# Covering a charged, strand-rich face of a DUF6795 domain

The surface covered here is a mixed one. Strands supply most of it: R39 to F43 on one side, E85 to S89 and S101 to K104 through the middle, and E139 to F143 on the other side. A loop at E81 to V83 and a short helix at H45 and W46 complete it. Acids (E81, E85, E139, D141) lie among bases (R39, R40, K130, R132), with nonpolar ground at F42, V83 and M103. The target is a DUF6795 domain-containing protein from Dyella, and the binder is a 92-residue minibinder.

Every structure and every binding outcome below is computed by a prediction model; none is measured.

Target sequence: MLALAAMGEVQAMGKMCMFSAVQGVVTEHGKPVQGAVIRRGFFWHWKSERGSDEATTDEQGHFALPAIWRSSLFGALLPHEPVVEQQISIEYGGRSYVAWSFMKGSYRENDELFGRPLELRCPLENEPVKHRLKEDHVEHDIFGICELP

Starting design: MKIKIPKEQKASAIRKKIRKFAREYAGERGEEVFAVMKSLFDAALEAGPKNREEFLAALRREAAESPEPEAAKQLVLFLELSPSLVNSYFSN

Predicted starting complex, target first:
């Protein structure tokens, strides 16, 4: 059934997760990095809508960003293929580090890591890598410097 | 602020959606069908389309010459019905 195969994920009264909540820690050579600016952005292709937010790391190098939800009556009722572009950068010492780059293919909370919370360990000395995560027959490629749970 | 995701990462994400579709369409033969669909998708991208319309035109040309006409027709339909997915490759 082509219509059923084209239906997107619909959750919780038309609320769709653009980016799950993120918690993390930034270090450099094992030492916490205070004052790094964590910039997060998304692009929701269904509505051609962008959004962004940011946090700053504390004395222990910790940061947190809430889940970002959006709603649309037509997005909830009309089938479509979910596509949300996601990126997180870490700004510190005049440099920018890619913490997270991912094409989210569903509107489910925590689906990026297959239901696990997004808890990132981000050593600034890391080179960015492509994390290829696989569960069952589903594969997610997440790019960045952070180590994933 | 604008998101800059490399085109290869976007293409990889679309291939994963095609794989999911192929598995739903063809069941046990899903991986065999995916290989055909992936080849058509990659060939359409190799034509160098600048937008969704050019991509679909290239895809239809590849599909018309495919030795697997049913799988090719289903891929064309899936991507025609998924404009947000296809447009994600061409966004900046």
């Amino acid at each position: 059934m082509l219509a059923l195969a084209a239906m997107g994920e619909v959750q919780a009264m038309g609320k769709m997760c653009m980016f799950s909540a993120v918690q993390g820690v930034v270090t450099e050579h094992g030492k916490p990095v205070q004052g790094a600016v964590i910039r997060r952005g998304f692009f929701w292709h269904w509505k051609s809508e962008r959004g962004s937010d940011e946090a700053t790391t504390d004395e222990q190098g910790h940061f947190a960003l809430p889940a970002i939800w959006r709603s649309s009556l037509f997005g909830a009722l009309l089938p479509h293929e979910p596509v949300v572009e996601q990126q997180i950068s870490i700004e510190y010492g005049g440099r920018s580090y890619v913490a997270w780059s991912f094409m989210k293919g569903s509107y489910r909370e925590n689906d990026e890591l297959f239901g696990r919370p997004l808890e990132l360990r981000c050593p600034l000395e890391n080179e960015p890598v492509k994390h290829r995560l696989k569960e069952d027959h589903v594969e997610h490629d997440i790019f960045g410097i952070c180590e994933l749970p | 602020m604008k998101i800059k995701i490399p085109k290869e990462q976007k293409a990889s994400a679309i291939r994963k959606k095609i794989r999911k579709f192929a598995r739903e369409y063809a069941g046990e033969r899903g991986e065999e069908v995916f290989a055909v669909m992936k080849s058509l998708f990659d060939a359409a991208l190799e034509a160098g389309p600048k937008n969704r319309e050019e991509f679909l035109a290239a895809l239809r040309r590849e599909a018309a010459e495919s030795p697997e006409p049913e799988a090719a027709k289903q891929l064309v339909l899936f991507l025609e019905l998924s404009p947000s997915l296809v447009n994600s490759y061409f966004s900046n």

The starting binder lays its N-terminal loop (M1, I3, I5) over the R39 and E85 strands. Its first helix runs past M103, with K10 pairing with the target's E85, K16 with D141 and K17 with E81. Helices 4 and 5 reach E81, V83 and H45. This design is the first incumbent.

## The E139 and D141 edge

The first variant is S12R, a single swap on the binder's helix 1. It is expected to hurt, by a plain margin, so the incumbent stays. S12 hydrogen-bonds to the target's D141. R12 forms a salt bridge there instead, but it also lies close to R132, a like charge, and the binder's K16 loses its own salt bridge with D141. The new charge probably gains little by taking over a partner that K16 already serves.

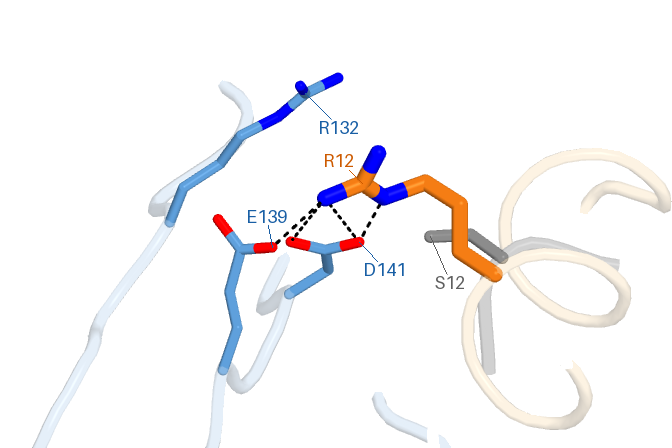
Close-up of S12R, with the old side chain in gray, the new one in orange and the target's R132, E139 and D141 in blue. Each close-up shows one of several predicted models, with close polar atoms joined by dashes; only those that persist from model to model count as bonds in the text.

The next variant joins M1E/S12N/K17S/F78T. It is expected to hurt badly, and the incumbent stays. Before the swaps, M1 packs against the target's R39, S12 bonds to D141, F78 rests on E81, and K17 pairs with E81 while its side chain bonds to the backbone of P82 and G105. Afterward the model cannot settle where the binder sits, so no new contacts can be read. Serine is too short and uncharged to replace K17's salt bridge, which may contribute, but the four swaps cannot be separated.

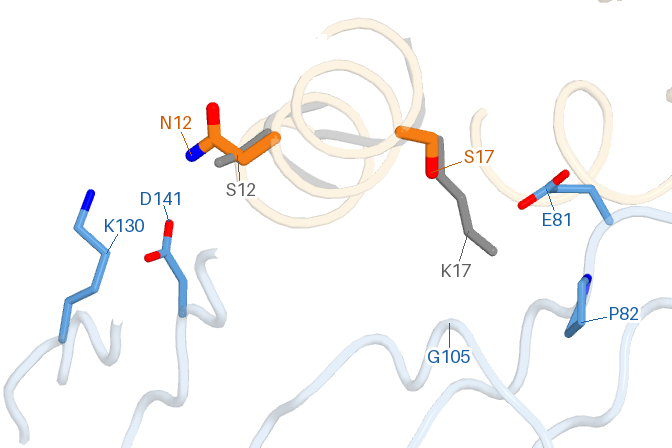
Close-up of K17S and S12N, with the variant laid onto the earlier design's pose, near the target's E81, P82, G105, K130 and D141.

## Around H45 and H137

S84I changes helix 5, where the binder's S84 packs on the target's H45. The swap is expected to make almost no difference, and the incumbent is kept. I84 holds H45 and adds W46, as a larger nonpolar side chain can. Elsewhere, K16 gives up its contacts with E139 and D141, and L85 gives up V83. The gain and the losses may roughly cancel.

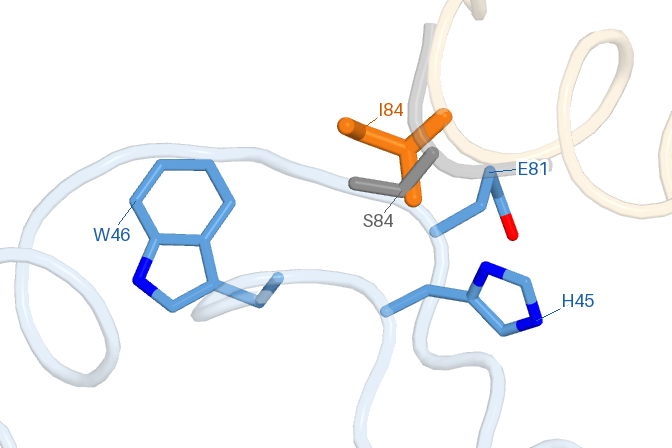
Close-up of S84I beside the target's H45, W46 and E81.

R19K is a swap on the outer part of helix 1. It too is expected to leave binding about where it was, and it is not carried forward. The side chain of R19 bonds to the backbone of the target's H137; K19 loses that bond and only grazes E139. The lost bond is probably worth little to the interface as a whole.

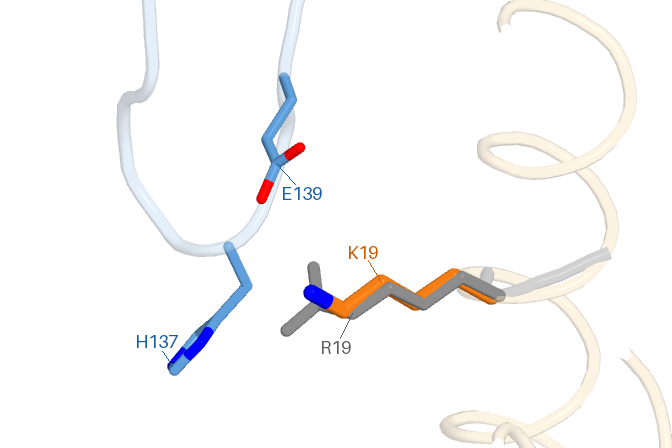
Close-up of R19K near the target's H137 and E139.

L77F sits on helix 4. No real change is expected from it either, and the incumbent remains. Neither L77 nor F77 holds a steady contact with the target, so a larger aromatic side chain here has little opportunity to alter the interface.

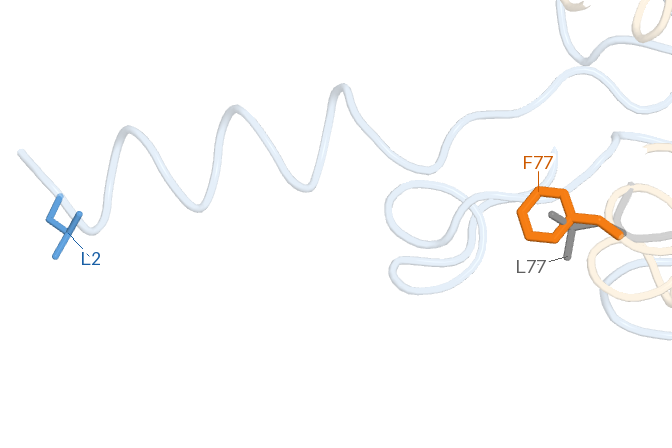
Close-up of L77F, with the target's L2 drawn.

The variant K2D/Q9N/K17H/S84L is expected to hurt badly, leaving the incumbent in place. K2 has no steady target contact to lose. Q9 has several: its side chain bonds to S101 and to the backbone of S101 and D141. K17 again brings its E81 salt bridge and its backbone bonds, and S84 its packing on H45. The variant has no reliable placement, so the new side chains cannot be judged. Asparagine is shorter than glutamine and may not span the same bonds, though this set does not isolate Q9N.

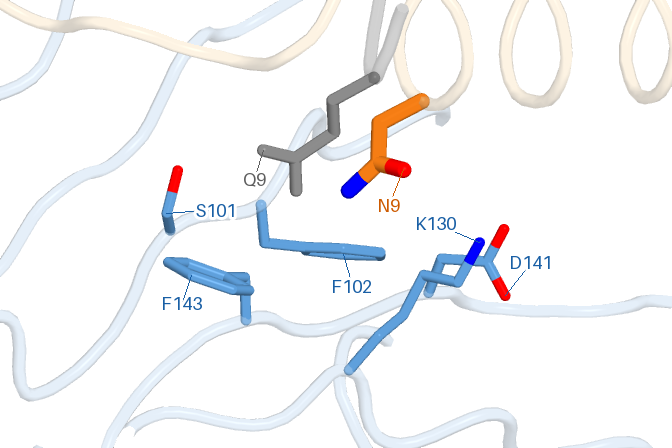
Close-up of Q9N near the target's S101, F102, K130, D141 and F143.

## The M103 patch and its neighbors

A13F places a large aromatic side chain in the middle of helix 1. It is expected to help, plainly, and becomes the new incumbent. A13 touches only the target's M103. F13 packs on M103, V83, K104 and G105, and the binder's I3 adds contacts with F43 and E85. Two hydrogen bonds are lost, one from K17 to the backbone of P82 and one from N92's backbone to R50. The likely reason is size: phenylalanine covers nonpolar surface that alanine leaves open.

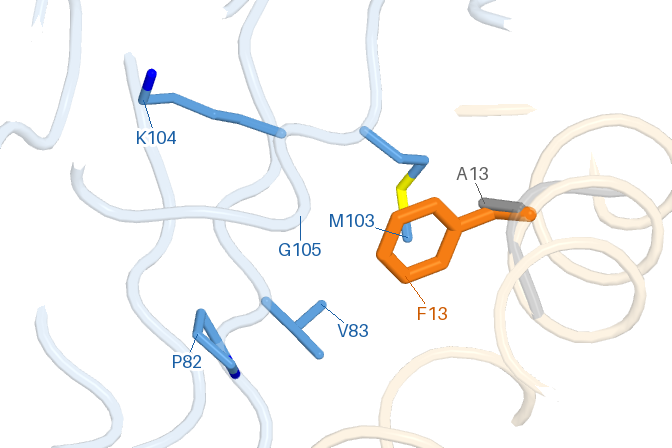
Close-up of A13F among the target's P82, V83, M103, K104 and G105.

With F13 in place, the next variant is R23K/E24S/L85I/S88D. It is expected to hurt badly, and it is set aside. In the incumbent R23 packs on the target's H137, L85 on E81 and V83, and S88 on H45, while E24 has no steady contact. The model finds no dependable position for the variant, so the contacts do not show which swap matters.

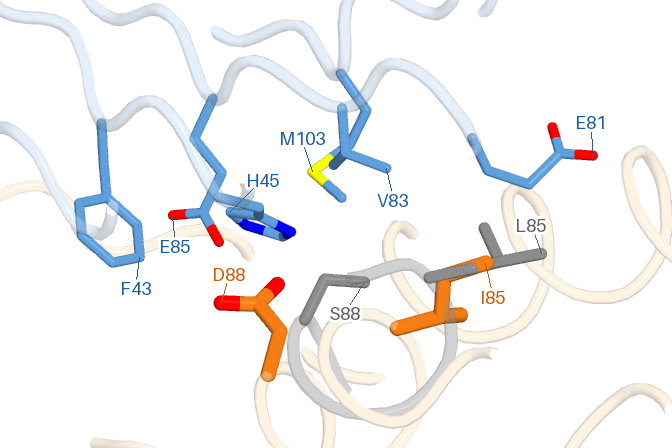
Close-up of S88D and L85I near the target's F43, H45, E81, V83, E85 and M103.

## From R39 across to E85

M1K is a lone swap at the start of the binder's loop. It is expected to hurt, clearly though not drastically, and the incumbent stays. M1 packs on the target's R39, R40, G41 and Q87. K1 keeps no steady contact, and I3 loses F43 and E85 as well. The simplest inference is that this spot rewards a nonpolar side chain, which lysine's charged end does not match.

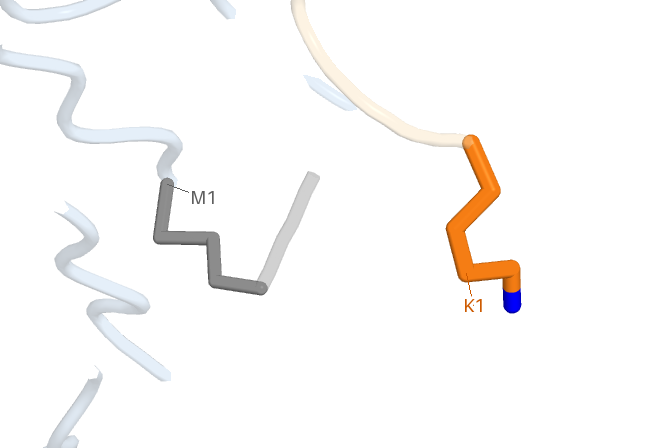
Close-up of M1K, with the old binder laid onto the new pose and no target residue close enough to be drawn.

K10L/R19S/L85R/S91N combines four swaps on three parts of the binder. It is expected to hurt badly, so nothing is carried forward. L10 still packs on the target's M103 but cannot keep K10's salt bridge with E85, and N91 loses S91's hydrogen bond to that same acid. R85 gains a salt bridge with E81 but gives up V83, and S19 touches nothing steadily. K17 also loses its contacts with G105. Leaving E85 without two of its polar partners may be a large part of the cost, though the swaps are not tested apart.

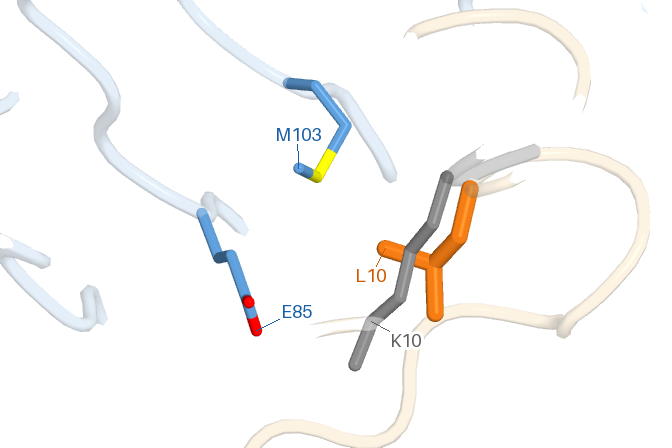
Close-up of K10L near the target's E85 and M103.

F13S tests the middle of helix 1 alone. It is expected to hurt badly, and F13 stays in the incumbent. S13 keeps only M103 and loses V83, K104 and G105; I3 also loses E85. K17 regains its bond to the backbone of P82, which evidently does not compensate. A small polar side chain probably leaves the nonpolar patch poorly covered.

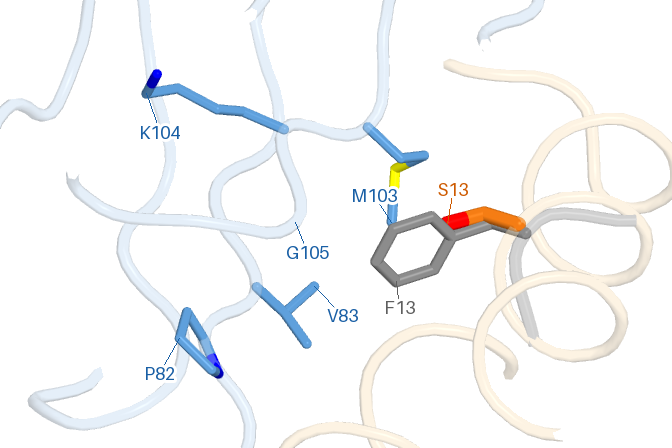
Close-up of F13S among the target's P82, V83, M103, K104 and G105.

I3A/F21M/Y25K/N92D is expected to hurt, by a plain margin, and the incumbent holds. I3 packs on the target's G41, F42, F43, E85 and Q87, whereas A3 merely brushes Q87. F21 and Y25 have no steady target contact before or after, and position 92 stays at the fringe of R50 with either residue. The contacts point to the shrinking of I3 as the likeliest cause, without proving it.

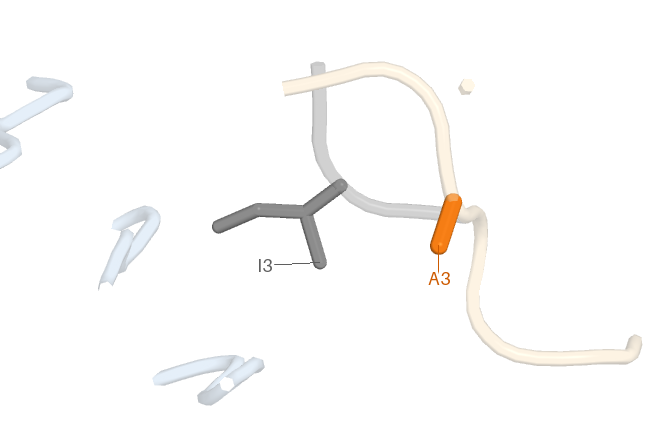
Close-up of I3A, with the old binder laid onto the new pose and no target residue close enough to be drawn.

M1N/Q9V/K16N/R23N is also expected to hurt, again plainly, and is not kept. N1 slips from the R39 to G41 strand to a light touch on S89. V9 packs on D141 but cannot make Q9's hydrogen bonds. N16 loses the salt bridge with D141, and N23 loses H137. I3 trades G41, F42 and F43 for S89 and V98, while P6 gains F143. Several polar bonds disappear together, which may explain the result, but no single swap can be blamed.

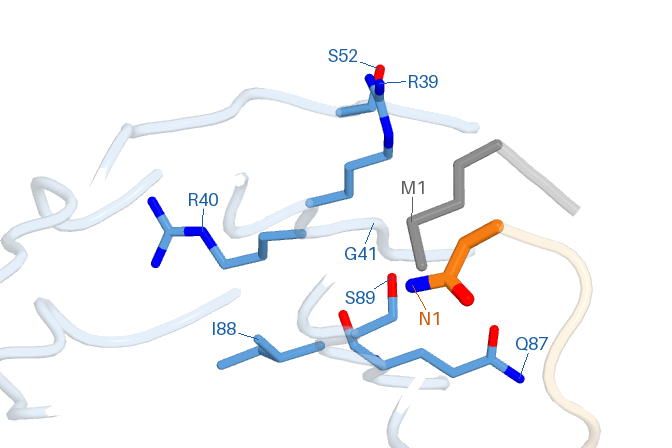
Close-up of M1N near the target's R39, R40, G41, S52, Q87, I88 and S89.

## The loop and the M103 patch together

M1K/F13H/F21Y/S88Q is expected to hurt badly, and the incumbent is unchanged. M1K is already predicted to be harmful alone. Here it comes with the loss of F13, which packs on the target's V83, M103, K104 and G105, and of S88, which packs on H45. F21 has no steady contact to lose. The model gives no trustworthy placement, so what H13 adds to the damage stays open.

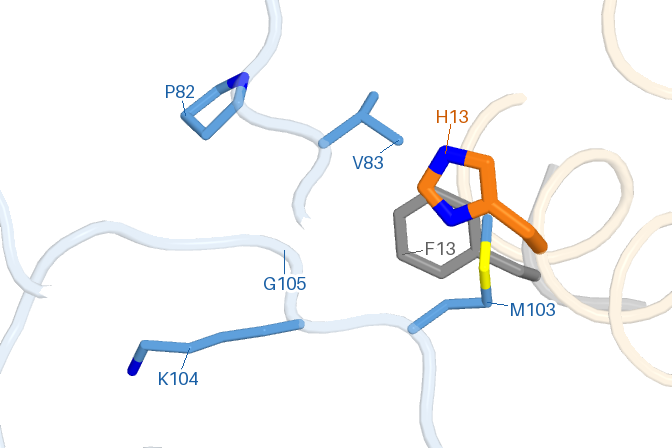
Close-up of F13H near the target's P82, V83, M103, K104 and G105.

I3W/K10M/F13M/R23N is likewise expected to hurt badly, and the incumbent stands. It alters the I3 contacts on the G41 and E85 strands, K10's salt bridge with E85, F13's packing and R23's contact with H137. Again the binder's position is unresolved. Methionine carries no charge to answer E85, one plausible cost among several.

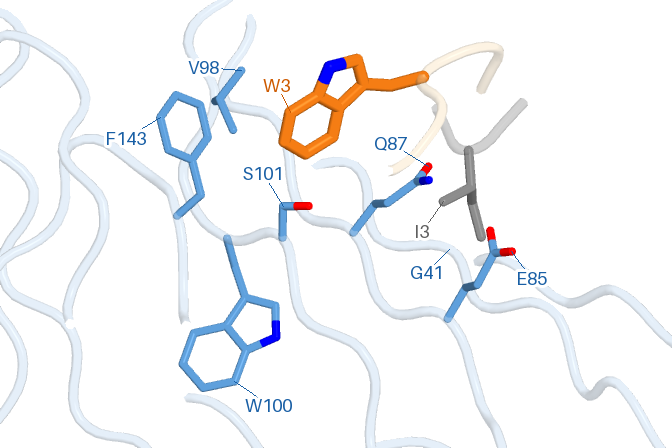
Close-up of I3W near the target's G41, E85, Q87, V98, W100, S101 and F143.

## The charged edge and E81

K4N/S12R/K16S/F78Y returns to the acidic edge with F13 present. It is expected to help, plainly, and all four swaps pass into the new incumbent. R12 now forms salt bridges with both E139 and D141, though R132 is still close by, and S16 only skims E139. Y78 keeps its packing on E81 and adds a hydrogen bond. The bond between position 4 and Q87 comes from the binder's backbone, and it survives K4N. E8 also gains a salt bridge with K130. One reading is that R12 does better once K16 no longer shares its acid, but the swaps are not separated.

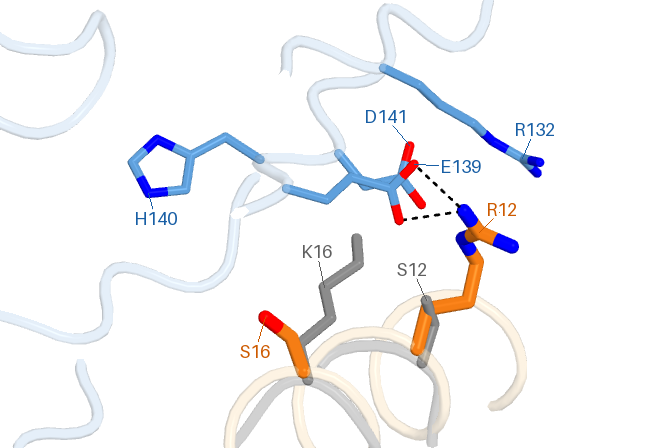
Close-up of S12R and K16S near the target's R132, E139, H140 and D141.

R19Q revisits the outer part of helix 1. It is expected to change next to nothing, and the incumbent stays. R19 has only a marginal touch on the target's H137, and Q19 has no steady contact. R23 loses its hydrogen bond to H137, apparently at little cost.

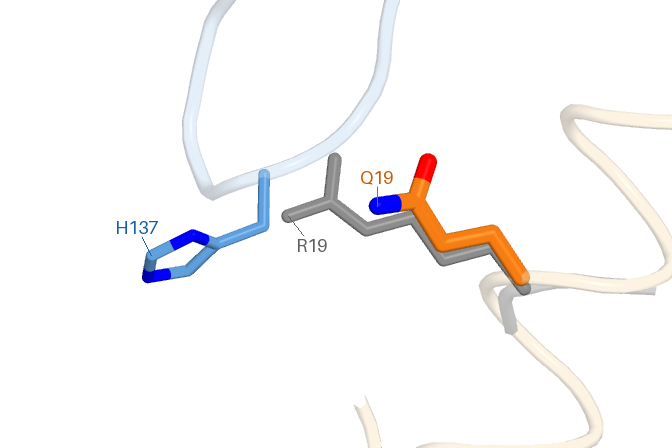
Close-up of R19Q near the target's H137.

E8K/F13H/S16Y/R23V is expected to hurt badly, and the incumbent is retained. K8 carries the same charge as the target's K130, so E8's salt bridge is gone. H13 keeps M103 but loses V83, K104 and G105. Y16 packs on E139, and V23 stays on H137 without R23's hydrogen bond. The shrunken contact at position 13 and the lost salt bridge are both plausible causes, and the set cannot rank them.

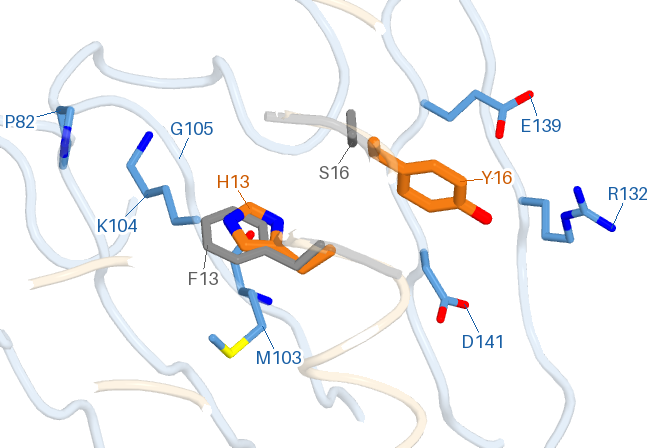
Close-up of F13H and S16Y near the target's P82, M103, K104, G105, R132, E139 and D141.

## The best design

The overall best is the starting design with K4N/S12R/A13F/K16S/F78Y. It is predicted to bind far better than the start, and the model is confident of its interface.

Final design: MKINIPKEQKARFIRSKIRKFAREYAGERGEEVFAVMKSLFDAALEAGPKNREEFLAALRREAAESPEPEAAKQLVLYLELSPSLVNSYFSN

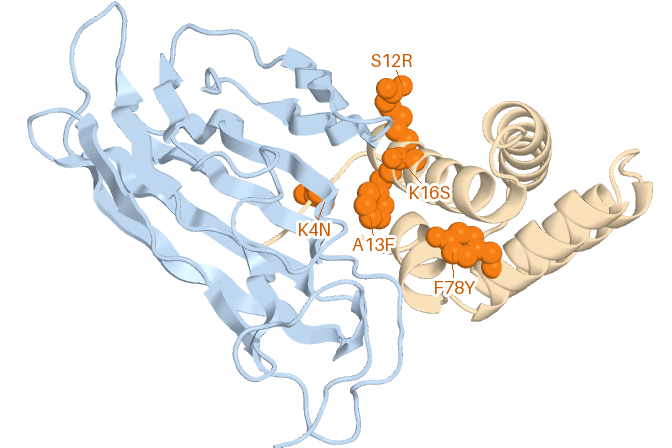
The whole final complex, with the target in pale blue, the binder in pale orange and the side chains that differ from the start as orange spheres.

## What this target wants from a binder

The predictions favor a large aromatic side chain at binder position 13, over the target's V83, M103, K104 and G105. This is the best-supported lesson: phenylalanine helps on its own, and serine undoes the gain on its own. Histidine and methionine appear only in failing sets, so their own effects are unknown.

They also favor a nonpolar N-terminal loop. M1 suits the R39 to G41 strand and Q87; lysine there is harmful alone, and glutamate and asparagine occur only in sets that fail. I3 appears to need its bulk, though alanine and tryptophan were tried only alongside other swaps.

Around these contacts, the target's acids call for matched partners. K10 facing E85 and K17 facing E81 are worth keeping, as is Q9 for its bonds to S101 and D141, although every replacement at these positions came in a set. At E139 and D141, arginine at position 12 is favored together with serine at 16 and the other swaps of that set, whereas in the starting design, with K16 present, it hurts. Tyrosine at 78 and glutamate at 8 make sensible contacts with E81 and K130, but neither has been tested alone.

Positions 19 and 77 look forgiving: lysine and glutamine pass at 19, and phenylalanine at 77. Isoleucine at 84 is also tolerated, at least in the starting design. What the predictions advise against is polar or undersized side chains over the nonpolar patches, and changing several contact residues at once, which usually costs more than it gains and hides the reason.